# Nanobody variants against a uracil-DNA glycosylase-like protein

The starting design is a 118-residue nanobody modelled against a mostly helical surface of a uracil-DNA glycosylase-like domain-containing protein from Bacteroidota. All structures and binding effects here are computed predictions, not experimental measurements.

Target sequence, possibly one domain of the protein: MINTKLNALFQYWKDGMMQNGDHGFCEDGLIYRNGKESLLWQNSKRKILFLLKENNDNDGQDVREWTGSINGYSPNGLFYNRLSAWLYGLTNYTDTSYPAIEEAFDAKNQMKALSEYSYAYVNVKKKSGGATADDSIVYDFGKRYAHYLRQELDILSPNIIVCGGQVVFNVATDIIYKELTFIQKNSWVYYNKENNIVLINSFHPTARKSNVEMYEWMMENVIKG

Starting design: EVQLVESGGGVVQPGRSLRLSCAASYFAVSFYDLHWVRQAPGKGLEWIGNINPGGNTYYNPSLKSLVTISRDDSTNTLYLQMNSLRAEDTAIYYCARYNIVSKEYDYWGKGTLVTVSS

In silico complex, binder last:
Amino acid sequence: MINTKLNALFQYWKDGMMQNGDHGFCEDGLIYRNGKESLLWQNSKRKILFLLKENNDNDGQDVREWTGSINGYSPNGLFYNRLSAWLYGLTNYTDTSYPAIEEAFDAKNQMKALSEYSYAYVNVKKKSGGATADDSIVYDFGKRYAHYLRQELDILSPNIIVCGGQVVFNVATDIIYKELTFIQKNSWVYYNKENNIVLINSFHPTARKSNVEMYEWMMENVIKG
Amino acid sequence: EVQLVESGGGVVQPGRSLRLSCAASYFAVSFYDLHWVRQAPGKGLEWIGNINPGGNTYYNPSLKSLVTISRDDSTNTLYLQMNSLRAEDTAIYYCARYNIVSKEYDYWGKGTLVTVSS
């Protein structure tokens, strides 16, 4: 039912965008799991949401369907290679340990995560941009449609939000959750106790960083945080 | 969790004015459609009006000339100004957050009692 609620919200959002001359709305939210996605989300130990900037060159595409397929692992190998490793690690960590990097970057485990695990994928900017999207445009888009974006996150009610890049983290703290206080636990992890929300100030999945910097540093800070 | 707390009720003489406040916690008042609703003793709920995220206000036609809804985003507070109060305005006054998806109120305050009595 979550995606049914989101689709209703998105109709209001599309209407609001049209009034501002914005077109090409891209649906996102809870990744499809053959109609079981709301049940899997409800029963998940951790409700993991990836907050990202925008789609590249694919106006009107529904992210929930595309990333929920077996083919969602590709065509941008780097992006989903890293996002799937994060999903694997964040799903499977314990109070004291996280999956080894070799396990998280094992193709079978990554494909299982992308095709079977419960997660959400939300873009700040609901229309596509080029490969070199301006961060100020992403921020301004988030500000312009802030009430829709907040209501989307309230419908999803995630526990863990991975912010893919500094501009996305700033949108989360300055705009979406502007009335909440997040306590910084370490350089990656921010926490709001009252709403049980963890914000992870991460890199964009395609950042020019090693897989150690992308995966192990995130997971070490999550465990310690 | 979302909280809404009304205040400003009390006993007031007919013909006087009163301003009610609704302090919101754990969401921004500018992000949701917020409503004032009242319930007179022994009666059903009566919609007074609302303010939407864009700042537009809408009112029950029977009350339109007597009430004004506003909000202060910096204090995260919703207001109801009532003028020319009459005995029939005696009621518990609630603020409520409207969910545009479900078309229902998802959070209510506990209410503040207004008694209009000479």
């Amino acid at each position: 039912m979550i995606n049914t609620k989101l689709n209703a919200l998105f109709q209001y959002w599309k209407d609001g965008m049209m009034q501002n001359g914005d077109h090409g709305f891209c649906e996102d939210g809870l990744i499809y799991r053959n109609g079981k996605e709301s049940l899997l989300w409800q029963n998940s130990k951790r409700k993991i949401l990836f907050l990202l900037k925008e789609n590249n060159d694919n106006d009107g595409q529904d992210v929930r369907e595309w990333t929920g397929s077996i083919n969602g692992y590709s065509p941008n190998g780097l992006f989903y290679n890293r996002l799937s490793a994060w999903l694997y690690g964040l799903t499977n960590y314990t109070d004291t340990s996280y999956p080894a990097i070799e396990e998280a970057f094992d193709a079978k485990n990554q494909m299982k995560a992308l095709s079977e695990y419960s997660y959400a994928y939300v873009n700040v900017k609901k229309k596509s941009g080029g490969a070199t999207a301006d961060d100020s445009i992403v921020y301004d888009f988030g500000k312009r449609y802030a009430h829709y974006l907040r209501q989307e996150l309230d419908i999803l009610s995630p526990n863990i939000i991975v912010c893919g890049g500094q501009v996305v983290f700033n949108v989360a703290t300055d705009i979406i959750y502007k009335e909440l206080t997040f306590i910084q636990k370490n350089s990656w992890v921010y926490y709001n106790k009252e709403n049980n929300i963890v914000l992870i100030n991460s890199f964009h999945p395609t950042a020019r960083k090693s897989n150690v910097e992308m995966y192990e540093w995130m997971m070490e800070n999550v465990i310690k945080g | 969790e979302v909280q809404l707390v009304e205040s400003g009720g009390g006993v007031v003489q007919p013909g006087r004015s009163l301003r009610l406040s609704c302090a919101a916690s754990y969401f921004a008042v500018s992000f949701y459609d917020l409503h004032w609703v009242r319930q007179a003793p022994g009666k059903g709920l009566e919609w007074i009006g609302n303010i939407n995220p864009g700042g537009n206000t809408y009112y029950n036609p029977s009350l339109k000339s007597l009430v004004t809804i506003s909000r202060d985003d910096s204090t995260n507070t919703l207001y109801l100004q009532m003028n020319s109060l009459r005995a029939e305005d005696t009621a518990i006054y609630y603020c409520a957050r409207y969910n545009i998806v479900s078309k229902e109120y998802d959070y209510w305050g506990k209410g503040t009692l207004v008694t209009v009595s000479s």

Numbering is sequential along each chain and follows no antibody scheme. In the binder's CDR1, Phe31 lies against target Ala146, His147, Arg150 and Lys178, and its backbone hydrogen-bonds to target Gln151. Binder Tyr32 rests on that glutamine and hydrogen-bonds to target Asp154. Binder Tyr26 meets target Glu194 and makes a backbone hydrogen bond to target Arg150.

From CDR2, Pro53 touches target His147. From CDR3, Ile100 sits on target Tyr12, and Val101 on target Lys5, Ala8 and Leu9. Each candidate is built from, and compared with, the parent sequence, meaning the best design so far.

## Ser102→Glu

Ser102→Glu in CDR3 is predicted to be helpful. The serine has no lasting contact, whereas the glutamate lies along target Lys5 and forms a salt bridge with it. That charge pairing probably explains the gain, although binder Ser30 also acquires a hydrogen bond to target Lys178. Glu102 joins the parent sequence.

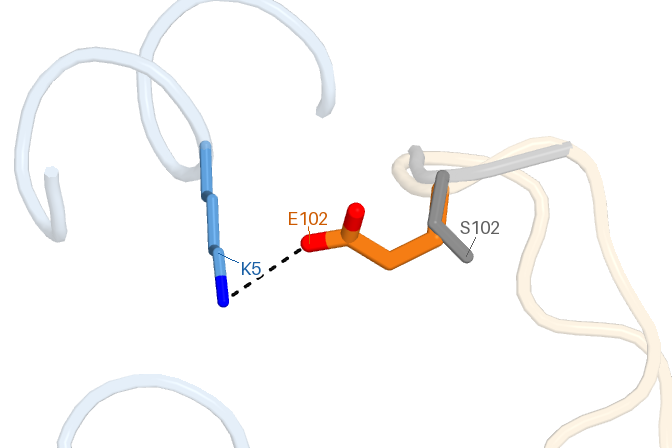
Ser102→Glu beside target Lys5, with the old side chain in gray, the new one in orange and target residues in blue. Here and below, any dashes link polar atoms that lie close in one sampled model; the discussion ignores those that don't recur across predictions.

## Ala28→Arg

With Ala28→Arg in CDR1, the candidate is a poorer predicted binder. The alanine only grazes target Lys178 and Glu179. The arginine settles against the glutamate, but binder Ser30 and Phe31 both lose contact with the lysine. A bulky positive group may push that lysine away from its partners. Ala28 stays.

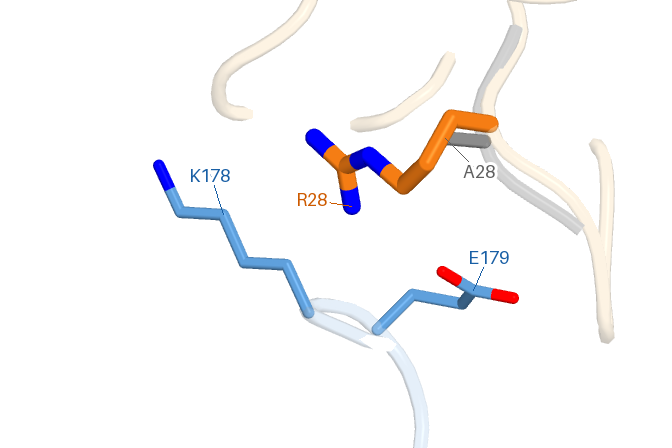
Ala28→Arg with target Lys178 and Glu179.

## Tyr26→Gln and Phe27→Arg

Together, Tyr26→Gln and Phe27→Arg are predicted to be very harmful. In the parent sequence, these CDR1 residues make backbone hydrogen bonds to target Arg150 and Glu179, respectively. The candidate cannot be placed reliably on the target, so its contacts are unknown. The aromatic rings may hold the loop in shape, but neither change can be blamed alone. Both are dropped.

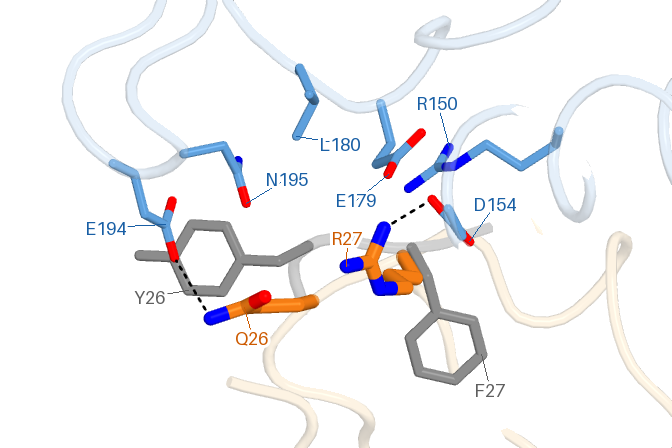
Tyr26→Gln and Phe27→Arg among target residues including Arg150, Glu179, Leu180 and Glu194.

## Pro53→Ser

Pro53→Ser in CDR2 gives a poorer predicted binder. Both residues rest against target His147, so the contacts do not explain the difference. Proline's ring may support a useful loop shape, and the parent sequence keeps it.

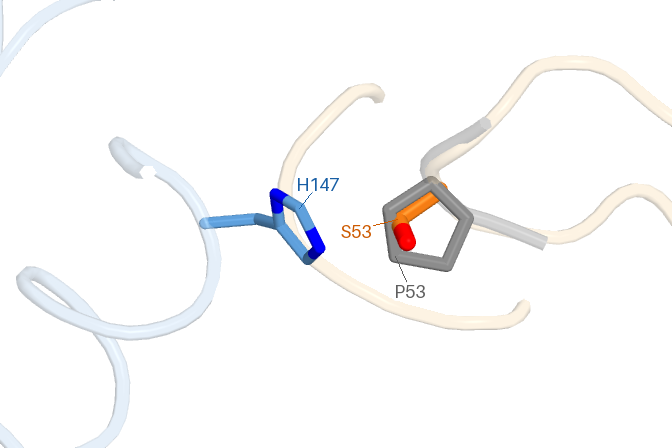
Pro53→Ser next to target His147.

## Gly54→Glu

The candidate carrying Gly54→Glu is a better predicted binder. Glycine makes no consistent contact from this CDR2 position, while glutamate hydrogen-bonds to target His147. The gain could come from that bond, from steadying the loop by replacing a flexible glycine, or from both. Glu54 is carried forward.

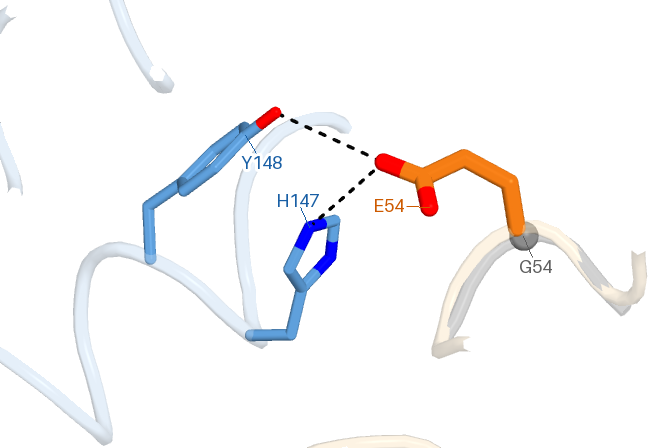
Gly54→Glu with target His147 and Tyr148.

## Phe27→Lys

Phe27→Lys in CDR1 is predicted to be very harmful. The phenylalanine's backbone hydrogen-bonds to target Glu179, and with lysine no dependable binding arrangement emerges. Lysine has the same backbone, which suggests that the ring supports the loop or that positive charge is unwelcome here. Either reading also fits the earlier arginine candidate. Phe27 remains.

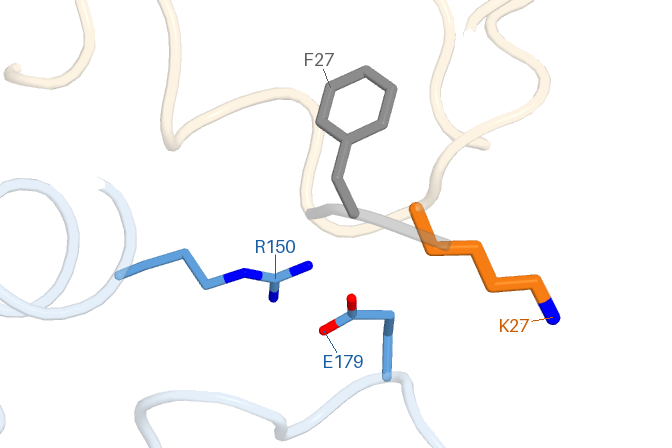
Phe27→Lys near target Arg150 and Glu179.

## Glu54→Thr and Ile100→Val

Combining Glu54→Thr with Ile100→Val yields a poorer predicted binder. In CDR2, the shorter threonine loses the hydrogen bond to target His147 and only brushes it. In CDR3, valine still meets target Tyr12, though with one carbon fewer. Either shortening could be responsible, and neither is kept.

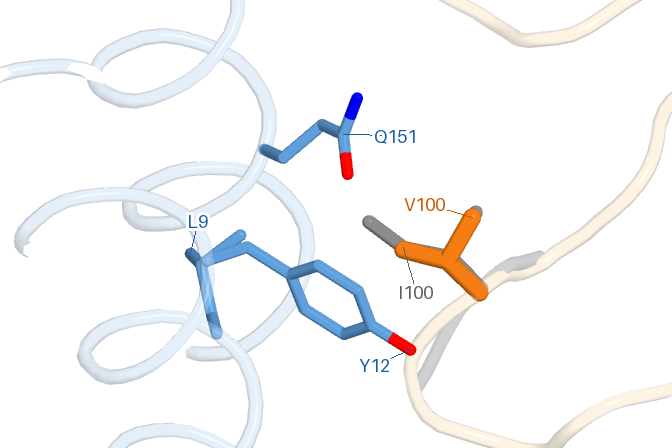
Ile100→Val with target Leu9, Tyr12 and Gln151.

## Ala28→Ser and Phe31→Tyr

The CDR1 changes Ala28→Ser and Phe31→Tyr are jointly predicted to be helpful. Serine, like alanine, only skims target Lys178 and Glu179. Tyrosine preserves the phenylalanine's contacts, adds packing against target Ile175 and hydrogen-bonds to that residue's backbone. Its hydroxyl appears to find a polar partner without displacing the ring, but no candidate separates the two changes. Both enter the parent sequence.

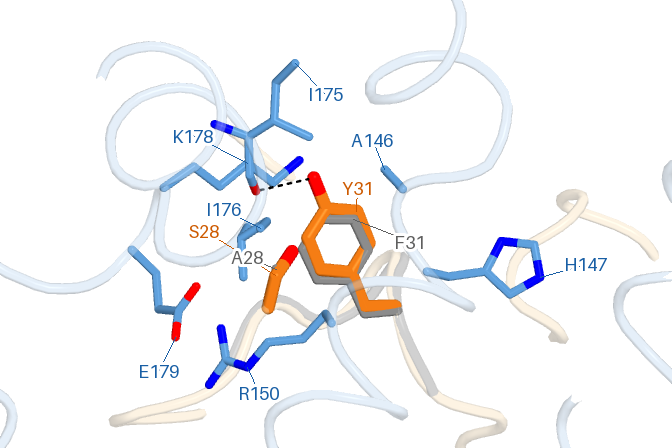
Ala28→Ser and Phe31→Tyr with target residues including His147, Arg150, Ile175, Lys178 and Glu179.

## Tyr31→Lys and Lys103→Leu

A much poorer predicted binder results from Tyr31→Lys with Lys103→Leu. Binder Tyr31 is closely surrounded by the target, whereas Lys103 in CDR3 hardly reaches target Tyr12. The candidate has no trustworthy placement. Trading a ring for a positive charge beside target Arg150 and Lys178 is a plausible cause, though the leucine may contribute. Neither change is retained.

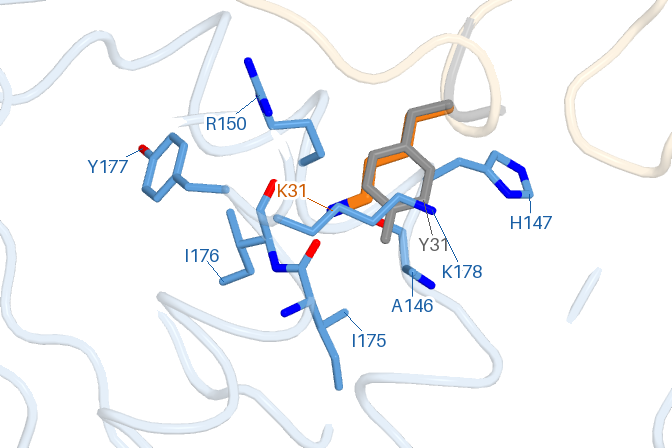
Tyr31→Lys, overlaid on the parent sequence's pose, with target residues including His147, Arg150, Ile175 and Lys178.

## Tyr26→Gly and Tyr31→Leu

Tyr26→Gly paired with Tyr31→Leu is predicted to be very harmful. In the parent sequence, Tyr26 lies against target Leu180 and Glu194. Glycine removes that side chain and may loosen CDR1, while leucine lacks the flat ring and hydroxyl of binder Tyr31. The modelled complex is too uncertain to read, and the two effects cannot be separated. Both tyrosines stay.

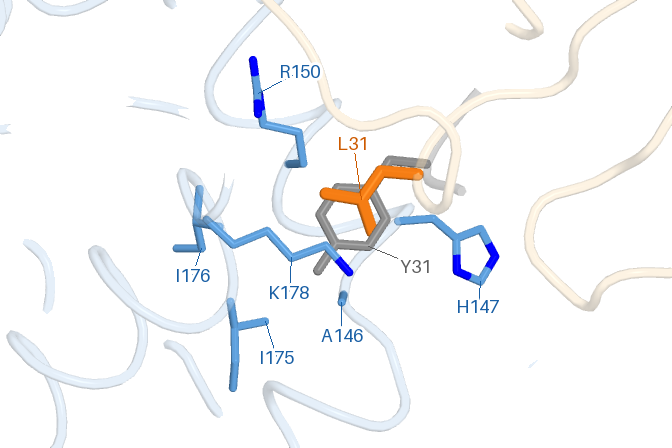
Tyr31→Leu with target residues including Ala146, His147, Arg150 and Ile175.

## Tyr32→Asn

On its own, Tyr32→Asn makes a much poorer predicted binder. This CDR1 tyrosine covers target Gln151 and hydrogen-bonds to target Asp154, and without it the binder finds no convincing position. Asparagine can form hydrogen bonds but is probably too short to fill both roles. The change is discarded.

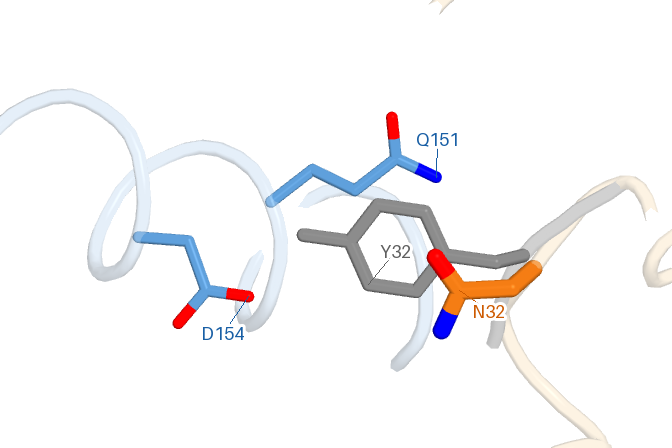
Tyr32→Asn, overlaid on the parent sequence's pose, with target Gln151 and Asp154.

## Tyr26→Met and Glu54→Pro

Tyr26→Met with Glu54→Pro is predicted to be harmless, leaving the candidate about level with the parent sequence. Methionine keeps the backbone hydrogen bond to target Arg150 and the packing against target Leu180 and Glu194, so a ring seems unnecessary here. Proline loses contact with target His147, suggesting that this bond is dispensable or that loop stiffness or the methionine compensates. The parent sequence is unchanged.

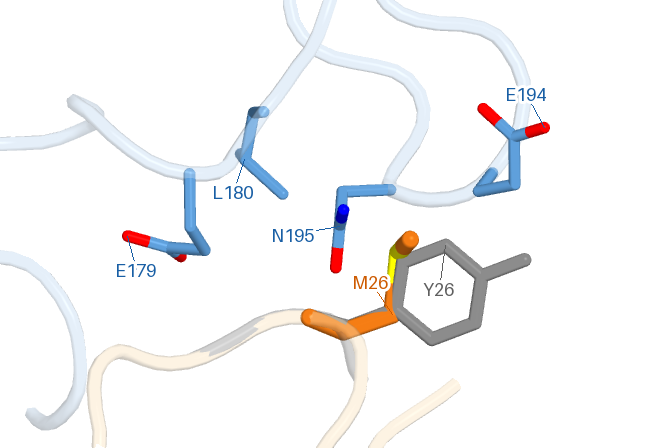
Tyr26→Met with target Glu179, Leu180, Glu194 and Asn195.

## Ser30→Asp

The Ser30→Asp candidate is about as good a predicted binder as the parent sequence. This CDR1 position trades a hydrogen bond to target Lys178 for a salt bridge, and binder Ser28 gains a hydrogen bond to target Glu179. The cost of stripping water from the charged group may offset these additions. Ser30 is kept.

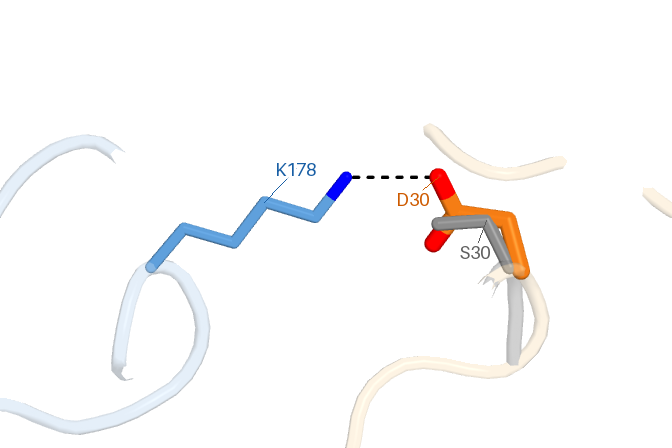
Ser30→Asp beside target Lys178.

## Pro53→Gln and Glu102→Gln

Pro53→Gln and Glu102→Gln are predicted to be very harmful in combination. Binder Gln53 still touches target His147, but binder Gln102 loses the salt bridge and most of its contact with target Lys5. The backbone hydrogen bond from binder Phe27 to target Glu179 also disappears. Earlier single changes suggest that both the proline and the charge matter, though their shares here are unknown. Both changes are dropped.

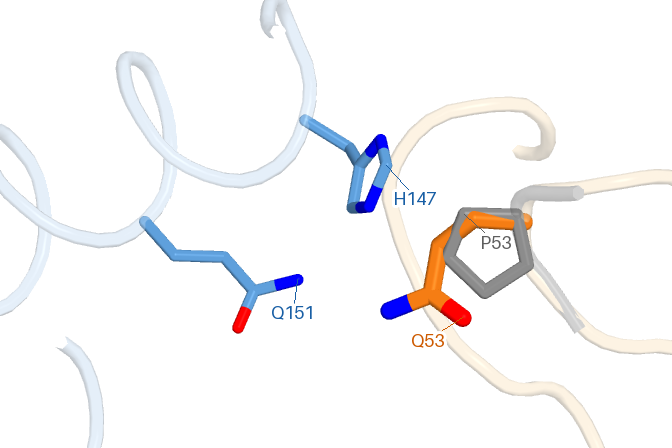
Pro53→Gln with target His147 and Gln151.

## The resulting design

The best design carries Ala28→Ser, Phe31→Tyr, Gly54→Glu and Ser102→Glu, and is a far better predicted binder than the start. Its interface is modelled with confidence and includes a salt bridge from binder framework residue Asp73 to target Lys178.

Final sequence: EVQLVESGGGVVQPGRSLRLSCAASYFSVSYYDLHWVRQAPGKGLEWIGNINPEGNTYYNPSLKSLVTISRDDSTNTLYLQMNSLRAEDTAIYYCARYNIVEKEYDYWGKGTLVTVSS

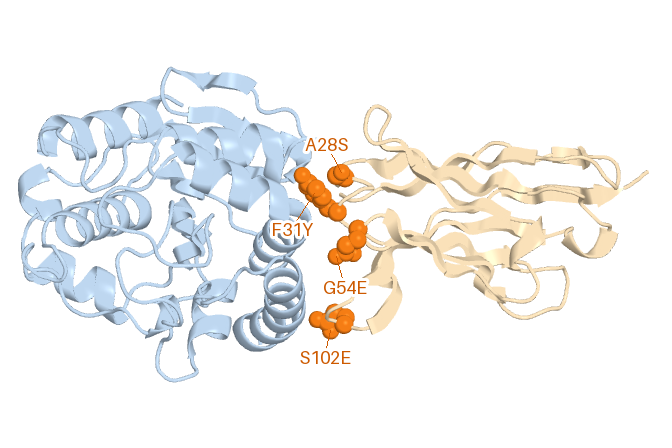
The whole final complex, with the target in pale blue, the binder in pale orange and side chains that differ from the start as orange spheres.

## What this target wants from a binder

The predictions favor an interface carried by an aromatic CDR1: Phe27, Tyr31 reaching target Ile175, and Tyr32 spanning target Gln151 and Asp154. Binder position 26 appears to need a sizeable packing side chain, either tyrosine or methionine. Position 28 suits a small residue, and position 30 accepts serine or aspartate facing target Lys178.

In CDR2, they favor Pro53 against target His147 and glutamate over glycine at position 54, although its hydrogen bond seems optional. In CDR3, they favor Glu102 opposite target Lys5, while Ile100 and Val101 supply hydrophobic packing against target Tyr12 and Leu9.

They disfavor positive side chains at binder positions 27 and 28, and probably 31, where the target presents Arg150 and Lys178. They also argue against giving up the rings at binder positions 27 and 32, and probably 31, or replacing Pro53.